Edits to a nanobody against the RCK C-terminal domain of TrkA

The target was the RCK C-terminal domain of the Trk system potassium uptake protein TrkA from Halomonas elongata.

Target sequence: VNVHSLRRGAAEAIEAIAHGDTQSSKVVGRAIGDIDLPSGTTIGAVVRGKEVLIAHDDVVVESGDHVILFVIDKRRIRDVERLFQV

Starting nanobody, numbered sequentially rather than by an antibody scheme: QVQLQESGGGLVQAGGSLRLSCAASGSISSFNKVGWYRQAPGKLRELVAAIYRRGNTDYADSVKGRFTISRDNAKNTVYLQMNSLKAEDTAVYYCNARRSSGFSTDKYWGQGTQVTVSS

In silico complex, binder last:
Amino acid sequence: VNVHSLRRGAAEAIEAIAHGDTQSSKVVGRAIGDIDLPSGTTIGAVVRGKEVLIAHDDVVVESGDHVILFVIDKRRIRDVERLFQV
Amino acid sequence: QVQLQESGGGLVQAGGSLRLSCAASGSISSFNKVGWYRQAPGKLRELVAAIYRRGNTDYADSVKGRFTISRDNAKNTVYLQMNSLKAEDTAVYYCNARRSSGFSTDKYWGQGTQVTVSS
Repeated sequence: VNVHSLRRGAAEAIEAIAHGDTQSSKVVGRAIGDIDLPSGTTIGAVVRGKEVLIAHDDVVVESGDHVILFVIDKRRIRDVERLFQV
Repeated sequence: QVQLQESGGGLVQAGGSLRLSCAASGSISSFNKVGWYRQAPGKLRELVAAIYRRGNTDYADSVKGRFTISRDNAKNTVYLQMNSLKAEDTAVYYCNARRSSGFSTDKYWGQGTQVTVSS
């Protein structure tokens, strides 16, 4: 997970890479609207190869995707890490 | 304001079955996640099962294969079918619904229904 601080730590931008498959991952194979995000967290974009997908609720995350999240409480970063663990 | 009302709890012998219902006063399809949580005396509240808007489900390891969550959008009701009940399933079961928009999350809780499994 890569973390980028915004506005002197008021929020964090996080890049997480989706690994695994629909059996091992809580993220792969799920539409964004069905991902159990920590409180104060939202997905902004999905980077797939050279494409950037705007994070609509219907976008399905695939293995290898780089998911861009915003977190307003840096204490939730650990929860994001757990969400993307296989 | 959305209200959630649980029903279907009670006393049951080990090995038995119960079906819990969570009826919503508004459209259940507007929620990202509807789930069942339970809390036994002296323990923290834990997630038992959840169903998401597009049909994905999650289960606690302790209930996999025994419990099934399902949803009837026309009746605005979420169900928890509990089979092969064990004494350790004894708890108050709560329905929870979550609606998220951007960073905001609205959470709604029912009052709970007691499930008691006798051995």

None of these binders was made or assayed, so every structure and binding effect below is a prediction.

1. With Y52W/R98I, predicted affinity fell sharply against the reference (the best design so far, here the starting one). Y52 in CDR2 had rested against target D34 and D36, and R98 in CDR3 had formed a salt bridge with D36. The variant could not be placed reliably on the target. Isoleucine cannot pair with a carboxylate and tryptophan needs more room, so either edit could have been responsible.

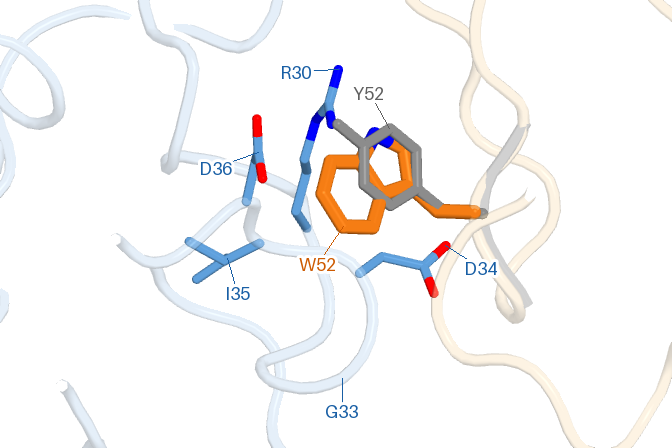
Y52W on the reference pose near target D34 and D36, with the old side chain gray, the new one orange and target residues blue. Each close-up shows one of several predicted models, with close polar atoms joined by dashes; a bond that most other predictions lack is treated as absent in the text.

2. N56L/F103V was far inferior by the score, and its binding mode was uncertain. N56 in CDR2 had lain against target R30 and D34 and hydrogen bonded to D34, which a leucine side chain cannot do. F103 in CDR3 had covered target G40, T41, T42, F70 and I72, a patch of strand and loop residues probably too broad for valine.

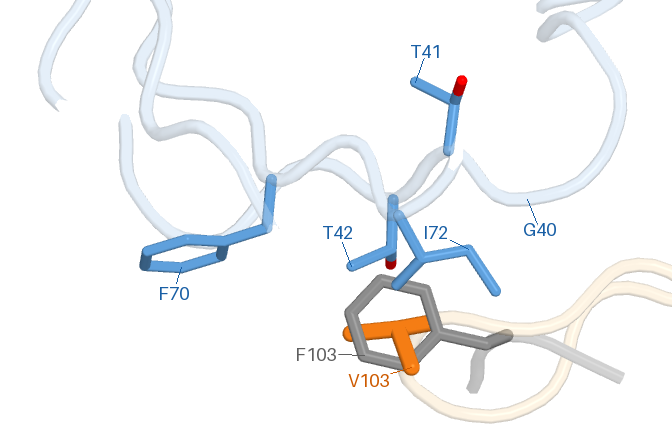
F103V beside target G40, T41, T42, F70 and I72.

3. Predicted affinity decreased steeply for N32D/D58G/G102S, which had no dependable pose. N32 in CDR1 had only grazed target G33, as had G102 in CDR3 at target T41 and T42. The clearest loss was the carboxylate of binder D58 in CDR2, the salt-bridge partner of target R30. An aspartate at 32 may also have been unwelcome near such an acidic surface.

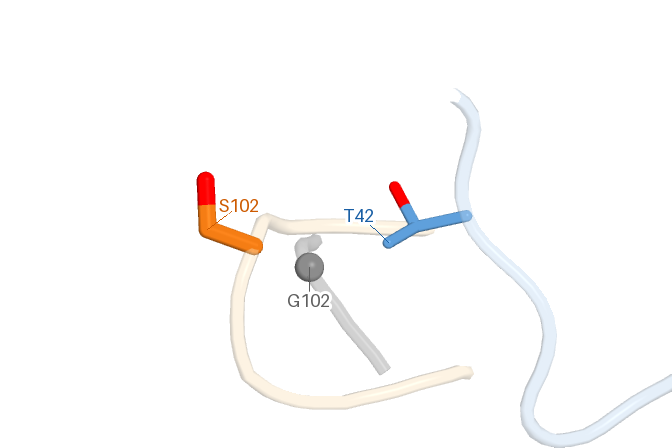
G102S on the reference pose, next to target T42.

4. R54K alone brought a large fall in predicted affinity. R54 in CDR2 had lain against target D34 and D57, with a backbone hydrogen bond to D34 and a salt bridge to target D58. Lysine preserved the charge, yet no convincing pose emerged. This suggests that the broad, flat end of arginine offered something that charge alone could not.

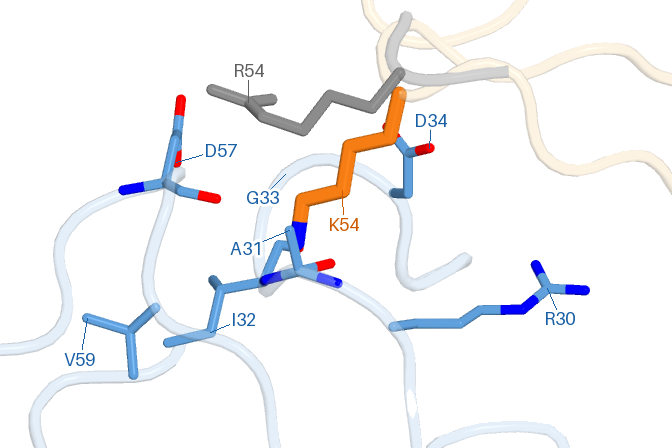
R54K on the reference pose, among target A31, G33, D34 and D57.

5. R98K raised predicted affinity and became the reference. Lysine kept the salt bridge to target D36 and added a hydrogen bond to the backbone of target L37. Its compact ammonium group may have fitted this loop more easily than a guanidinium. The same conservative swap thus had opposite effects at binder positions 54 and 98.

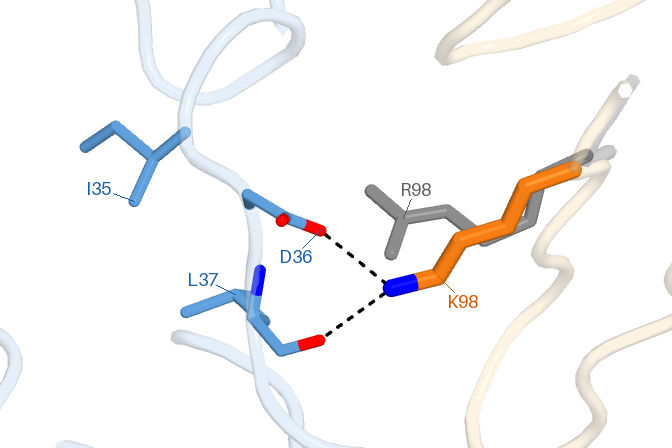
R98K beside target I35, D36 and L37.

6. N32D/D58G/T105D scored as far inferior to the new reference and could not be positioned with confidence. It again removed the partner of target R30 and put an acid near target G33. It also placed an acid at CDR3 position 105, where threonine had brushed target S39 and G40, neither of which offers a countercharge. The shared edits make the separate effect of T105D unknowable here.

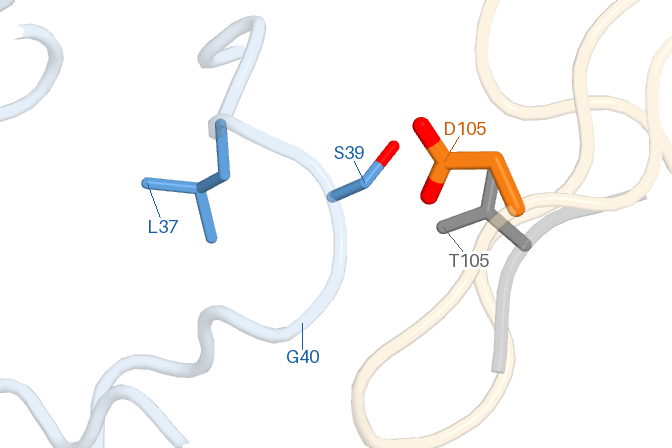
T105D on the reference pose, near target L37, S39 and G40.

7. For T57S/D58M/F103V, predicted affinity dropped a long way, leaving no trustworthy pose. T57 in CDR2 had only skimmed target R30, so serine was plausibly the mildest change. Methionine at binder 58 could not form the salt bridge to R30, and valine at 103 removed the ring that had lain against target F70 and I72.

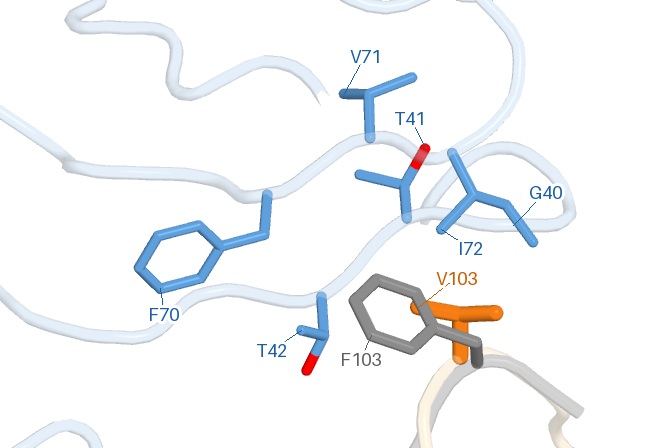
F103V with target T41, T42, F70, V71 and I72.

8. G55N/D58Y/F103L also decreased predicted affinity greatly, and the complex was poorly defined. G55 in CDR2 had made a backbone hydrogen bond to target D34, and replacing a glycine can strain a tight turn. Tyrosine offered target R30 no negative charge, while leucine at 103 kept hydrophobicity but lacked a flat aromatic face. These effects could not be separated.

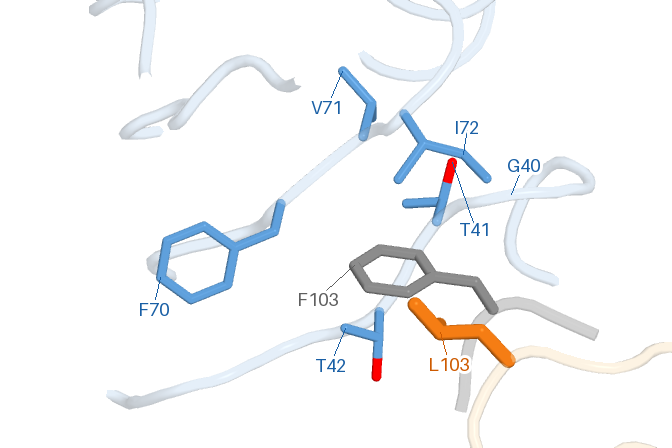
F103L on the reference pose, facing target T41, T42, F70 and I72.

9. Y52T/T57R/K98R was much inferior by the score and yielded no reliable pose. Threonine removed the ring that had touched target D34 and D36, and arginine at binder 57 risked repulsion from target R30. K98R undid the earlier gain, but the starting design had docked with R98, so the reversion alone seems an insufficient explanation.

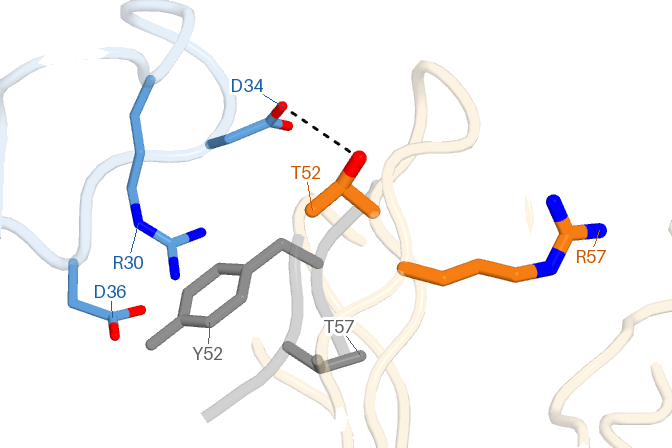
Y52T and T57R near target R30, D34 and D36.

10. Predicted affinity fell heavily with K33L/D58Y/G102K, whose placement remained unresolved. K33 in CDR1 had paired with target D36, and binder D58 with target R30, so the variant gave up both salt bridges at once. Lysine also added considerable bulk where G102 had passed close to target T41 and T42.

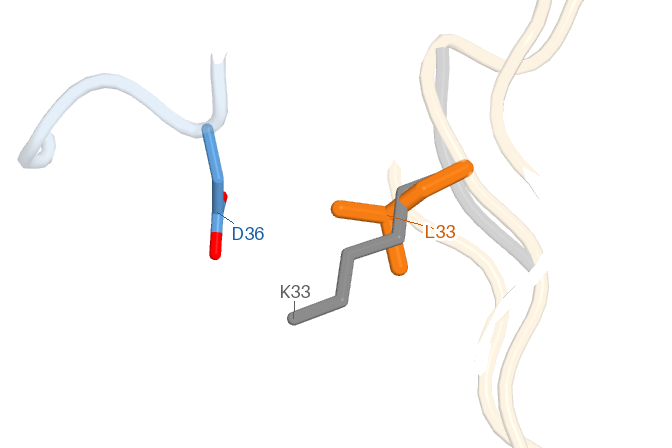
K33L on the reference pose, beside target D36.

11. R54Y/N56S increased predicted affinity, and both edits were carried forward. Y54 gave up arginine's salt bridge to target D58 and its hydrogen bond to the target D57 backbone. It instead spread across target A31, G33, D34, D57 and D58, keeping the backbone hydrogen bond to D34. S56 retained asparagine's contacts with target R30 and D34 and made a side-chain hydrogen bond to D34, which N56 lacked in the current reference model. Neither edit was tested alone, but together with R54K, the result suggests that a flat surface mattered more than charge at 54.

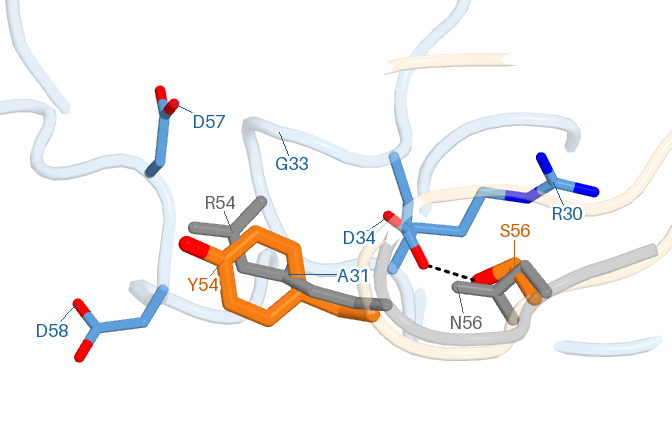
R54Y and N56S with target R30, A31, G33, D34, D57 and D58.

12. F31L/T105V/K107E was superior by the score and became the reference. In CDR3, V105 sat snugly against target S39, which threonine had only brushed, while E107 lost lysine's faint contact with S39. Position 31 in CDR1 made no lasting contact in either form. Elsewhere, binder N32 gained a hydrogen bond to the target G33 backbone, Y52 lost its packing against target D36, and K98 lost its bond to target L37. Valine's closer fit is a plausible cause of the gain, though it was not isolated.

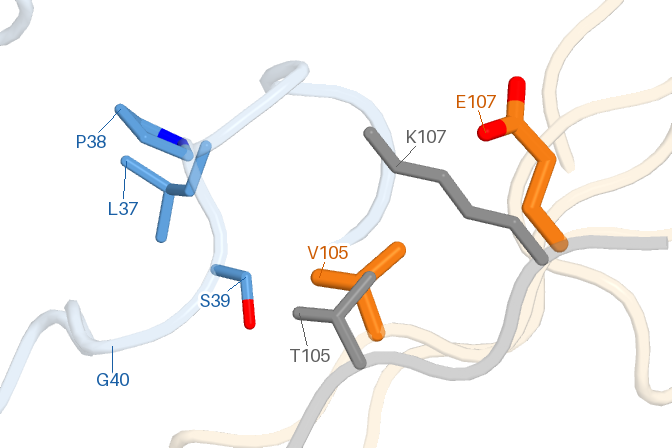
T105V and K107E near target L37, P38, S39 and G40.

13. K33P/Y52M lowered predicted affinity substantially. Methionine still touched target D34, but proline could not pair with target D36, and the pose moved. Binder K98 also lost D36, while N32 and F103 lost hydrogen bonds to the backbones of target G33 and G40. New bonds from Y54 to target D57 and from S56 to the target A31 backbone evidently did not compensate.

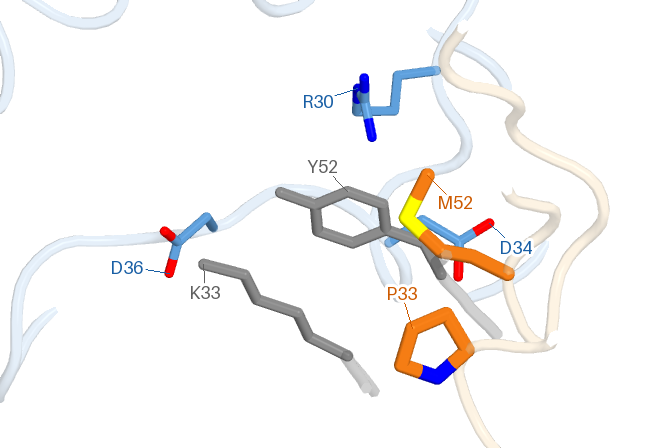
Y52M and K33P near target R30, D34 and D36.

14. S104Q left predicted affinity essentially unchanged, so the reference stayed. Serine and glutamine at this CDR3 position both made only glancing contact with target S39. The longer side chain apparently found nothing more to engage.

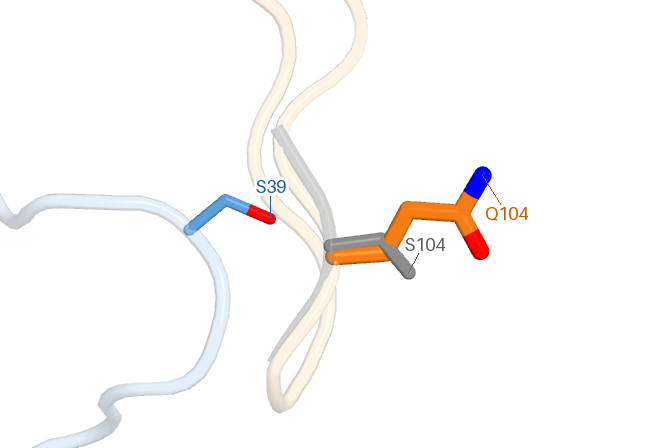
S104Q beside target S39.

15. With S56Y/V105T came a large decrease in predicted affinity. Y56 still lay against target R30 and D34 and kept the backbone hydrogen bond, but lost serine's side-chain bond to D34. T105 only grazed target L37 and S39. Binder K33 and K98 lost their salt bridges to target D36, and binder D58 lost its bridge to R30. Y52 gained packing and a hydrogen bond with D36, and R53 paired with target D57, without making up the difference. The bulky ring at 56 may have disturbed the surrounding charge pairs.

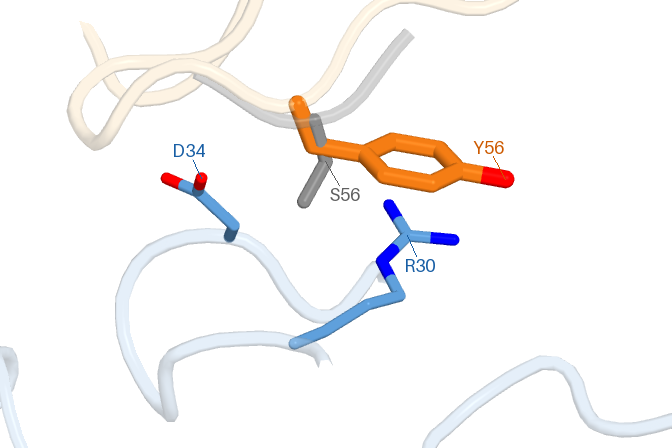
S56Y beside target R30 and D34.

16. Y52K/G102S/F103Y proved far inferior by the score. The pose shifted, and neither S102 nor Y103 held on to the target. That cost the backbone hydrogen bonds from G102 to target T42 and from F103 to target G40, along with all of the ring's packing. K52 bonded to the target D34 backbone and paired with D36, but sat near the positive target R30. Binder K33 and K98 lost D36, N32 lost its bond to target G33, and binder D58 came close to the like-charged D36. One new salt bridge seemingly could not pay for this rearrangement.

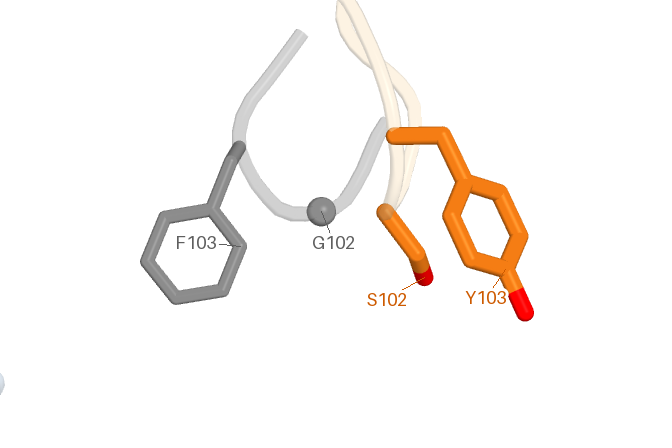
F103Y and G102S, with the old binder laid onto the new pose and no target residue close enough to draw.

17. Predicted affinity held about level with S30I/S101T/S104V, and the edits were not kept. Binder positions 30 in CDR1 and 101 in CDR3 had no persistent target contact before or after. V104 merely brushed target S39, as serine and glutamine had, consistent with a tolerant edge of the interface.

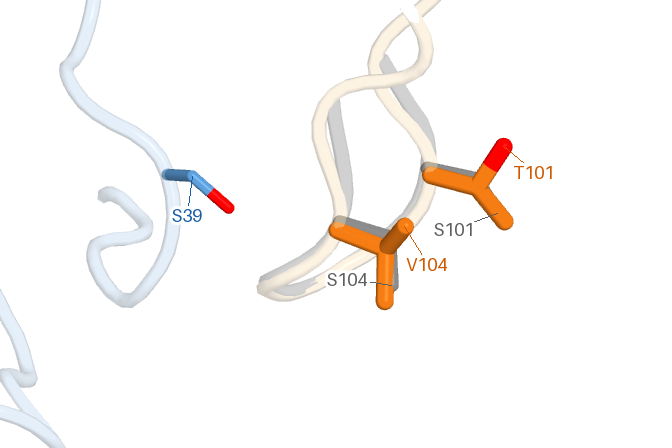
S104V and S101T near target S39.

18. N32Y/R53Y/Y54V sent predicted affinity far down, with no credible pose. N32 had hydrogen bonded to the target G33 backbone, and the backbone of R53 in CDR2 to target D34. Large rings at these positions may have crowded that short helical stretch, while valine probably could not span the surface that Y54 had covered.

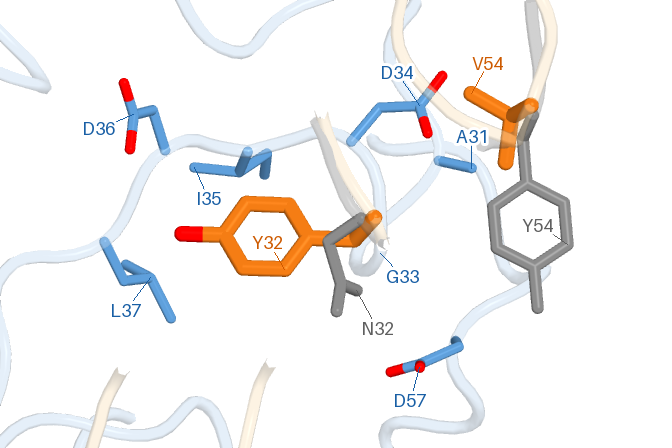
Y54V and N32Y on the reference pose, near target A31, G33, D34, D36 and D57.

The best design overall was variant 12, carrying F31L/R54Y/N56S/R98K/T105V/K107E. Its predicted affinity was far higher than that of the starting nanobody, and its interface was modelled with confidence.

Final sequence: QVQLQESGGGLVQAGGSLRLSCAASGSISSLNKVGWYRQAPGKLRELVAAIYRYGSTDYADSVKGRFTISRDNAKNTVYLQMNSLKAEDTAVYYCNAKRSSGFSVDEYWGQGTQVTVSS

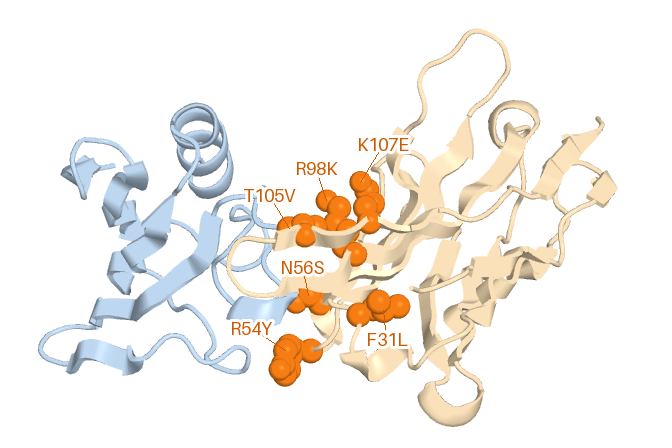
The final complex, with the target pale blue, the binder pale orange and side chains that differ from the start as orange spheres.

For this target, the predictions favor a CDR2 that wraps target D34 with backbone hydrogen bonds from binder positions 53 to 56. They favor tyrosine at 52, a broad, flat side chain such as tyrosine at 54, glycine at 55 and a small hydrogen-bond donor such as serine at 56. Around this core, they favor lysines at binder 33 and 98 for target D36, aspartate at binder 58 for target R30, and asparagine at 32 for the target G33 backbone. In CDR3, they favor G102 and F103 against the patch formed by target G40, T41, T42, F70 and I72, with a small hydrophobic residue at 105 against target S39.

The predictions argue against lysine at 54, bulk at 56, removing the charges at 33, 58 or 98, and replacing Y52, G102 or F103. Apart from R54K, those warnings rest on combined edits, so the blame for each is uncertain. Binder positions 30, 101 and 104 tolerated the changes tried but offered no predicted gain.